# Editing an antibody against BgtE-20100

The antibody in this example covers a surface made mostly of loops on BgtE-20100, a protein from the powdery mildew fungus Blumeria graminis. One long stretch mixes aromatic and aliphatic side chains with glycines and small polar residues, and a few charged residues lie nearby.

Target sequence: MPLPTTKVKFLYIAGITKLLSLFTSCDAQAGNGGHLMYTCNGQGFYSDSVETTATTVENHGFYSINGYPILYQADGLSGPGPHKLYPMLPSTLIYTSGSVSIYFLIVDRRGTAQGMVYSSGGQYVTCDKA

Starting antibody Fv: VH: EVQLLESGGGLVQPGGSLRLSCAASGLTFSSSAMTWVRQAPGKGLEWVSGISKKGNKIYYADSVKGRFTISRDNSKNTLYLQMNSLRAEDTAVYYCAKYDEDTGVPSYWGQGTLVTVSS VL: DIQMTQSPSSLSASVGDRVTITCRSSQGLLNNLAWYQQKPEKAPQSLIYAINLLASGVPSRFSGSGSGTDFTLTISNLQPEDFATYYCQQIYNSPRTFGGGTKVEIK

Structure prediction before any mutation:
Amino acid sequence: MPLPTTKVKFLYIAGITKLLSLFTSCDAQAGNGGHLMYTCNGQGFYSDSVETTATTVENHGFYSINGYPILYQADGLSGPGPHKLYPMLPSTLIYTSGSVSIYFLIVDRRGTAQGMVYSSGGQYVTCDKA
Amino acid sequence: EVQLLESGGGLVQPGGSLRLSCAASGLTFSSSAMTWVRQAPGKGLEWVSGISKKGNKIYYADSVKGRFTISRDNSKNTLYLQMNSLRAEDTAVYYCAKYDEDTGVPSYWGQGTLVTVSS
Amino acid sequence: DIQMTQSPSSLSASVGDRVTITCRSSQGLLNNLAWYQQKPEKAPQSLIYAINLLASGVPSRFSGSGSGTDFTLTISNLQPEDFATYYCQQIYNSPRTFGGGTKVEIK
């Protein structure tokens, strides 16, 4: 079975699309791991990464390591509370430690992904559902 | 009704051992992390140890590392603290507590069991 | 380890008073900060979680505030049942350290 190597860049234009560089040979093939679920500040996030992250959060519960997952409160959230934020990387890789990016997955009490946010100006901005 | 009940406390000499148990009823024990917190007579609360809901993440205060072992048996709804090489400064009321899945903090507490380490 | 410094260590107040208790951490906690009430001879009870959210059944005269490393518990219209010792706790990382406690006594 062939292993394609593709470098994926996501382009942002002034509130539309930004250019992001994601370079891995395996990630390029897995960059379509499932379907597009969210677009945050022009960065796309796909179902395999979203679901794997939600499972990771469910296994942690609220027993935070380096502050995450973190309790999240906002109006209009779907699914049973409480909701949690967990860092998402702008790639297919799963956050485990270190510096966070601006992107966060919203996970409900049952471990279901219920949206994403990104940090901007000290606040969270809701990502678009695909 | 949620209840946690500690047992196994008592008087022990320095260097001795005790095993504390915390029996849970009226709640889903396996759904959340558990912790042991102690309070020396007349003193404040001191976090001792924590264990994840699956038991695969375990943490200790520096003051007890290497001497205390936390464990849980989800099939028996019981949390344990094995305390070895006990010292006078381990004298305290020991509380077990369960993290609340809705709040993320220890919200269900037992009434405590007294451990006295004295010659 | 994250150090939690609580002040004052004790205070005296009258029924009806507004009291303020502070808690400082040696590093930022995000919202991983809780408050507990403990009455003599009793286990602690959860009071506030995530800095400012009331635990179930806690009266609205209790409130929490703060961010970063500085946090405050406020009790407005102090009632006889509020005379107790109060603790903050960080749950950011293990060890999940507590503040030293604040004993609130009747004047």

Numbering runs sequentially along each chain, without an antibody numbering scheme. All structures and outcomes are computed predictions of interface quality, untested by experiment. Each candidate is made from the best design so far, called the parent, and compared with it.

## Heavy D102E and light N93Q

Predicted affinity is much lower. In the parent, heavy Asp102 in CDR-H3 forms a salt bridge with target Arg109, and light Asn93 in CDR-L3 hydrogen-bonds to target Asn66. Each edit adds only a methylene group, which suggests that reach matters, but the candidate cannot be placed reliably on the target.

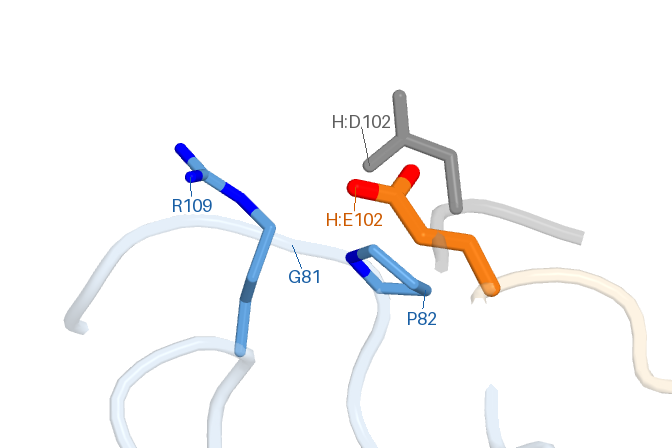
Heavy D102E near target Pro82 and Arg109, with the old side chain gray, the new one orange and target residues blue. Only one of the repeated predictions is pictured each time, with dashes for its possible hydrogen bonds; a bond that most other predictions lack is treated as absent in the text.

## Heavy D102Y, light N31Y and light Y49M

These edits are predicted to destabilize the complex greatly. They remove the charge that pairs with target Arg109, the amide that bonds to the backbone of target Leu71, and a framework ring resting on that leucine. The modelled pose is too uncertain to show what replaces them.

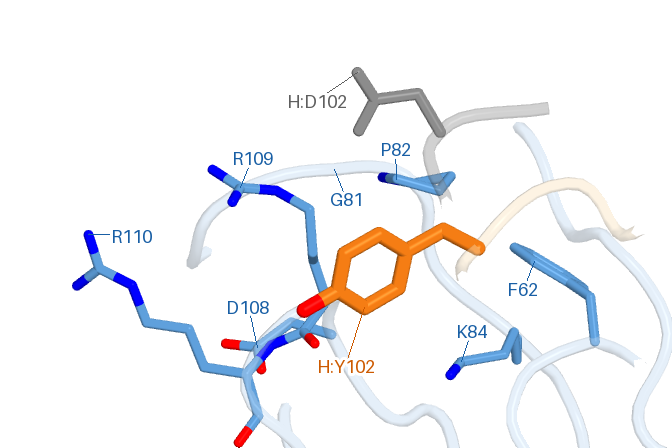
Heavy D102Y, overlaid on the parent's pose, near target Pro82, Lys84 and Arg109.

## Heavy G104Q and light L53V

Predicted affinity falls sharply. In the parent, heavy Gly104 only grazes target Phe62, and light Leu53 in CDR-L2 grazes target Leu71 and Gln73. No dependable pose emerges, and these faint contacts do not explain the loss.

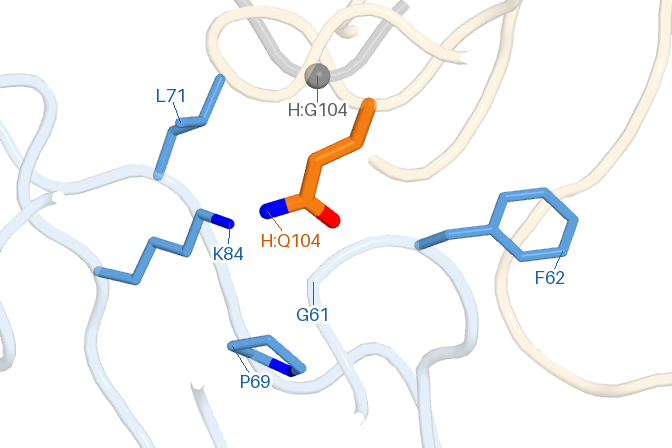
Heavy G104Q among target Phe62, Pro69, Leu71 and Lys84.

## Light Y92H and light S94L

Predicted affinity is much higher, and both edits are carried forward. Light His92 keeps the tyrosine's packing against target Asn66 and Gly67. It trades a hydrogen bond to the Asn66 backbone for another to Gly67, and its own backbone bonds to target Ser64. Light Leu94 replaces a hydrogen bond to target Tyr63 with nonpolar contact. The smaller ring may fit this loop better, although neither edit is tested alone.

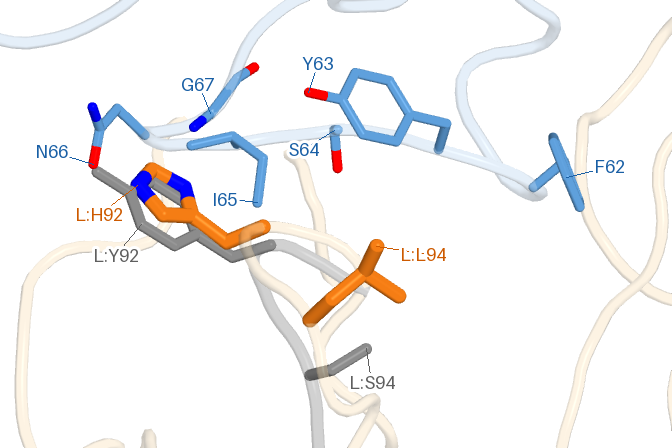
Light Y92H and S94L beside the target loop from Phe62 to Gly67.

## Heavy G104F and light L30I

This pair is predicted to destabilize the complex. Heavy Phe104 reaches target Pro69, Leu71 and Lys84, while light Ile30 in CDR-L1 keeps the leucine's contacts with target Tyr68 and Ile70. However, the salt bridge from heavy Asp102 to target Arg109 disappears, along with some packing elsewhere. Those losses may outweigh the new contacts.

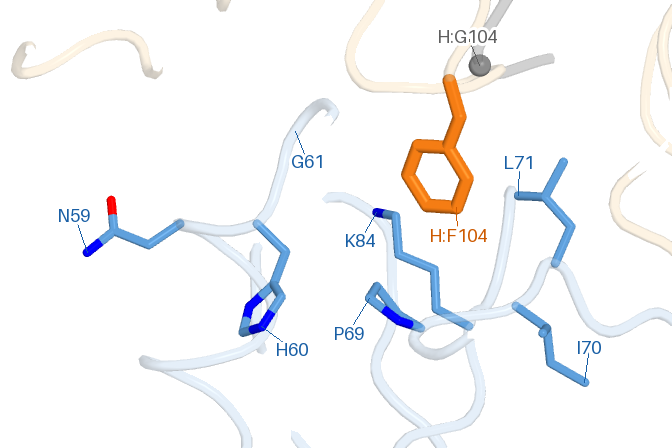
Heavy G104F with target His60, Pro69, Leu71 and Lys84.

## Heavy P106F, light L30I and light L53R

Predicted affinity rises, and this candidate becomes the parent. Light Arg53 lies against target Gln73 and hydrogen-bonds to it, which a leucine side chain cannot do. Heavy Phe106 brushes target Phe62, and light Ile30 keeps the same partners. The pose shifts, bringing heavy Thr35 against target Phe62 and adding hydrogen bonds to target Gly61 and Lys84. The gain may reflect this whole rearrangement.

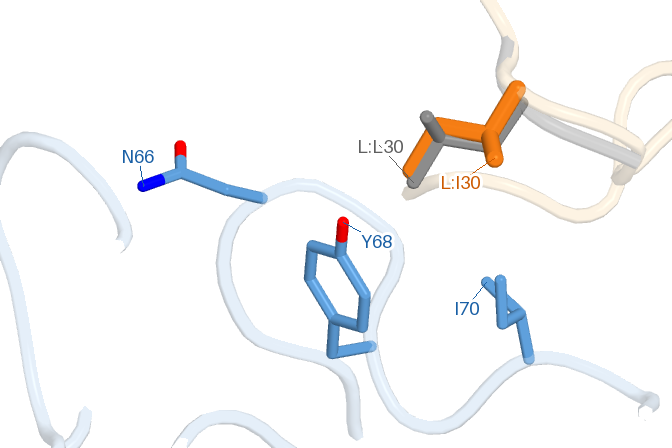
Light L30I near target Tyr68 and Ile70, with the earlier binder overlaid on the new pose.

## Heavy Y59F and light L94V

Here predicted affinity is lower. Heavy Phe59 in CDR-H2 retains contact with target Phe62 and adds Tyr63. The shorter light Val94 loses the leucine's faint contact with target Phe62, and heavy Thr35 also loses its packing there. Looser enclosure of that ring is a plausible cause.

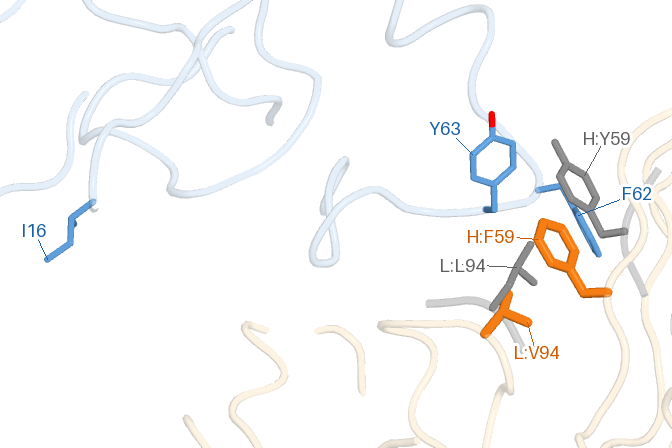
Heavy Y59F and light L94V around target Phe62 and Tyr63.

## Heavy Y59V, light R53L and light R96L

The combination is predicted to destabilize the complex severely. Heavy Val59 still meets target Phe62, but the leucines cannot reproduce the hydrogen bonds from light Arg53 to target Gln73 and from light Arg96 to the target Phe62 backbone. New backbone bonds along CDR-L3 apparently fail to compensate.

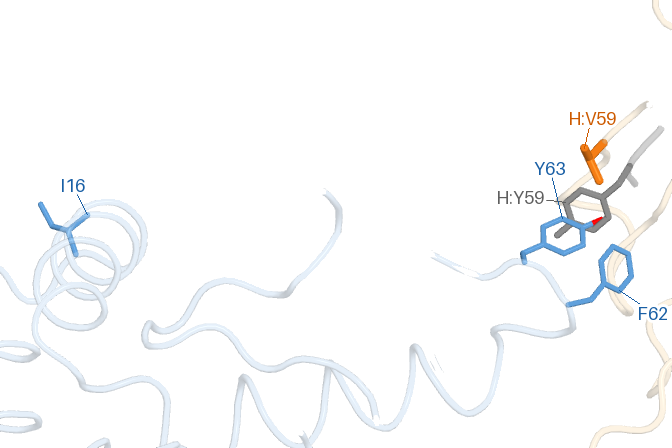
Heavy Y59V next to target Ile16, Phe62 and Tyr63.

## Heavy Y99H, light R53L and light H92Y

This candidate has far lower predicted affinity. Heavy His99 engages target Phe62 but gives up the tyrosine's packing and hydrogen bond at target Gly61. The light edits restore starting residues, losing hydrogen bonds to target Gln73 and Ser64. Any of these losses could contribute.

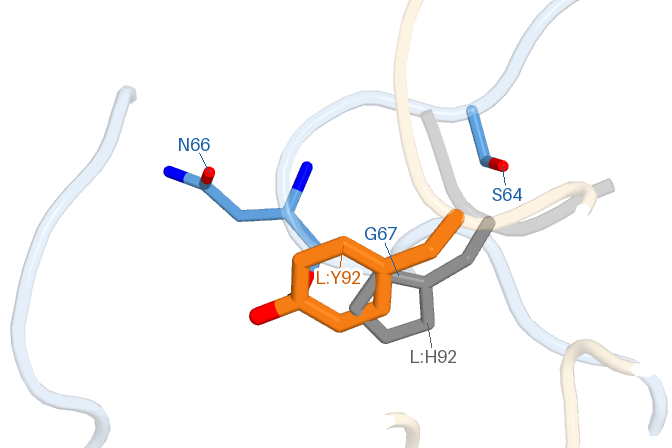
Light H92Y beside target Ser64, Asn66 and Gly67.

## Light I30H, light H92R and light N93I

A large drop in predicted affinity follows. In the parent, light Ile30 covers target Tyr68 and Ile70, light His92 bonds to target Ser64, Asn66 and Gly67, and light Asn93 skims the same loop. A long, charged arginine may fit poorly there, but the new contacts cannot be assigned with confidence.

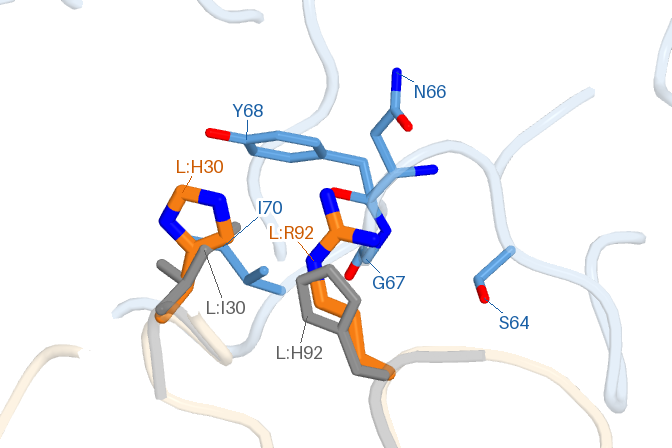
Light H92R and I30H, overlaid on the parent's pose, near target Asn66, Gly67, Tyr68 and Ile70.

## Light N32D and light H92G

Strong destabilization of the complex is predicted. Both original side chains hydrogen-bond to the backbone of target Gly67. Aspartate lacks the amide's donor group and glycine has no side chain, so both bonds are probably at risk, though no reliable pose confirms this.

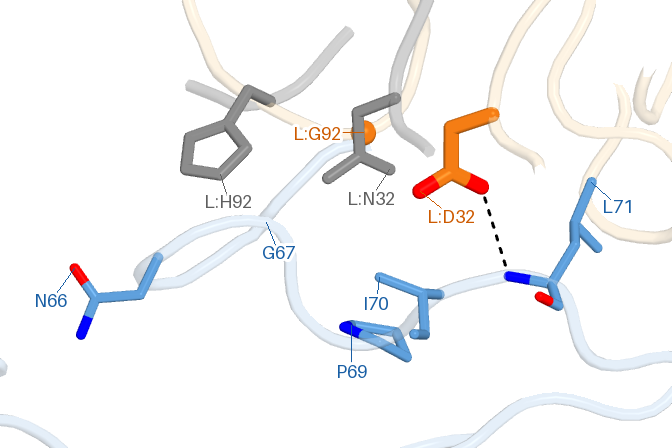
Light H92G and N32D near target Asn66, Gly67 and Ile70.

## Light N31S and light N93H

Predicted affinity is far below the parent's. Light Ser31 loses the asparagine's hydrogen bond to the target Leu71 backbone, perhaps because it is too short. Light His93 gains packing against target Asn66, but neighbouring light His92 now bonds to target Gly67 through its backbone instead of its ring.

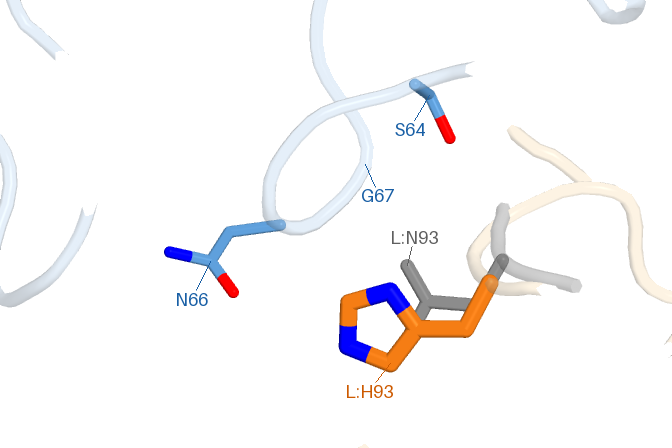
Light N93H alongside target Ser64, Asn66 and Gly67.

## Heavy Y59I and light N31W

Together these edits are predicted to destabilize the complex markedly. Heavy Ile59 still contacts target Phe62. Light Trp31 covers target Ile70 and Leu71, but bonds to the backbone of Gly67 in place of Leu71. The pose shifts, possibly to accommodate the indole, and heavy Tyr99 loses its bond to target Gly61.

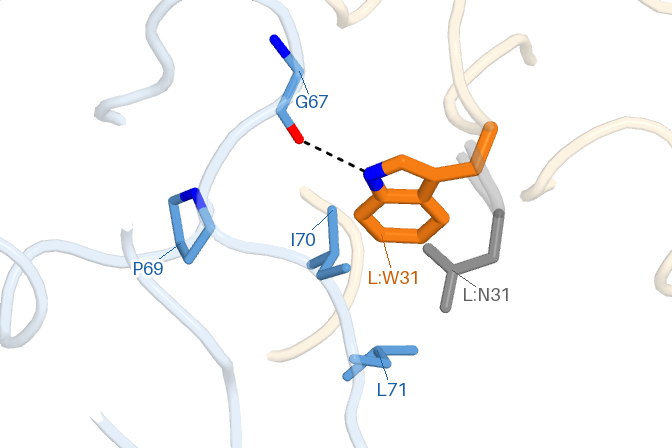
Light N31W with target Gly67, Ile70 and Leu71.

## Heavy K53R and heavy G104F

The pair is predicted to stabilize the complex, and both edits are kept. Heavy Arg53 makes only glancing contact with target Glu58. Where glycine has no steady partner, heavy Phe104 nestles against target His60, Pro69, Ile70, Leu71 and Lys84, making it the likelier contributor, though it is not isolated. G104F accompanies a loss in an earlier parent, so its value may depend on the pose and the other edits.

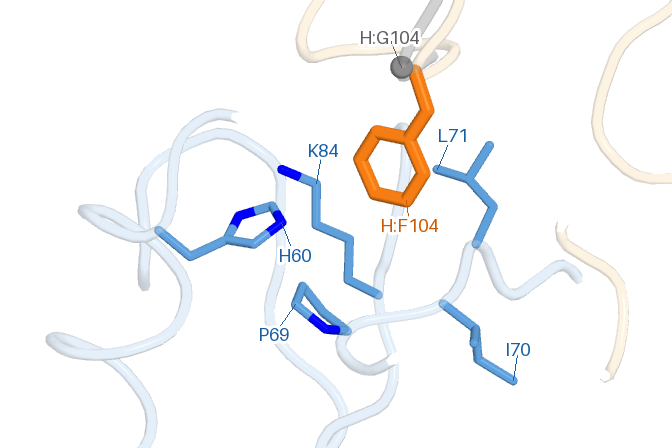
Heavy G104F among target His60, Pro69, Ile70, Leu71 and Lys84.

## Heavy Y59E, heavy F104I and light R53N

Predicted affinity drops steeply. Heavy Ile104 scarcely reaches target Pro69 and Lys84, and light Asn53 loses contact with target Gln73. Heavy Glu59 stays against target Phe62 and Tyr63, where shielding a charge from water is probably costly. The pose also shifts.

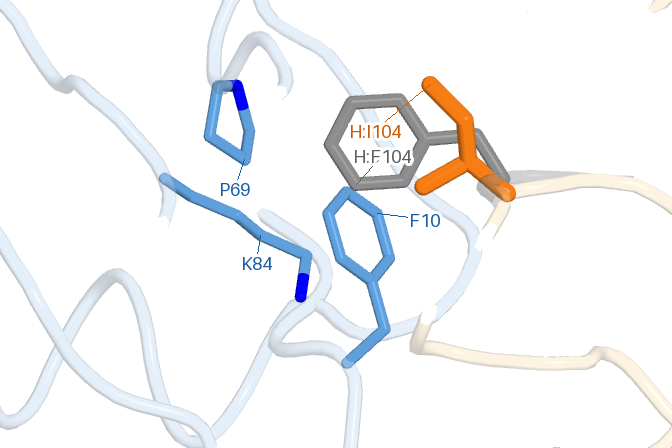
Heavy F104I near target Phe10, Pro69 and Lys84, with the parent overlaid on the new pose.

## The resulting design

The best design overall carries heavy K53R, G104F and P106F with light L30I, L53R, Y92H and S94L. Its interface is confidently modelled, and its predicted affinity is much higher than that of the starting antibody.

Final sequence: VH: EVQLLESGGGLVQPGGSLRLSCAASGLTFSSSAMTWVRQAPGKGLEWVSGISRKGNKIYYADSVKGRFTISRDNSKNTLYLQMNSLRAEDTAVYYCAKYDEDTFVFSYWGQGTLVTVSS VL: DIQMTQSPSSLSASVGDRVTITCRSSQGLINNLAWYQQKPEKAPQSLIYAINRLASGVPSRFSGSGSGTDFTLTISNLQPEDFATYYCQQIHNLPRTFGGGTKVEIK

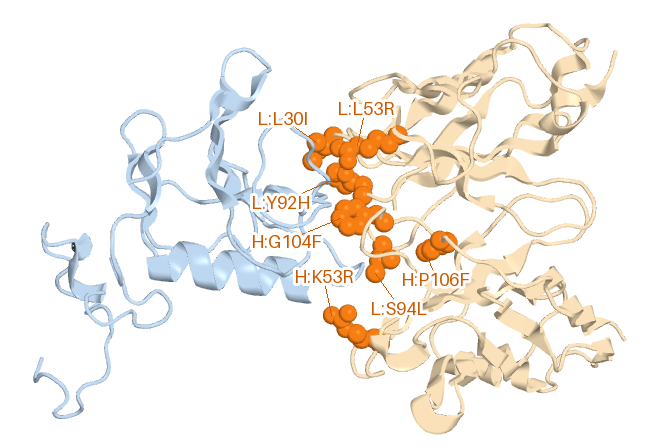
The final complex, with the target pale blue, the binder pale orange and side chains that differ from the start as orange spheres.

## What this target wants from a binder

The predictions favor aromatic and aliphatic packing on two patches. Heavy Tyr59, heavy Tyr99 and light Leu94 surround target Phe62. Heavy Phe104, light Ile30 and light Tyr49 cover the target from Tyr68 to Leu71, with the phenylalanine favored only in the later pose.

They also favor hydrogen-bond donors that reach the target's loop backbone: light Asn31 to Leu71, light Asn32 and His92 to Gly67, light Arg96 to Phe62, and heavy Tyr99 to Gly61. Beyond these, the short acid of heavy Asp102 pairs with target Arg109, and the long side chain of light Arg53 reaches target Gln73.

The edits to avoid appear to be those that remove or resize these polar groups, shrink the side chains around target Phe62, or replace a packing ring with a charge. Because every candidate combines edits, these preferences for individual positions remain inferences.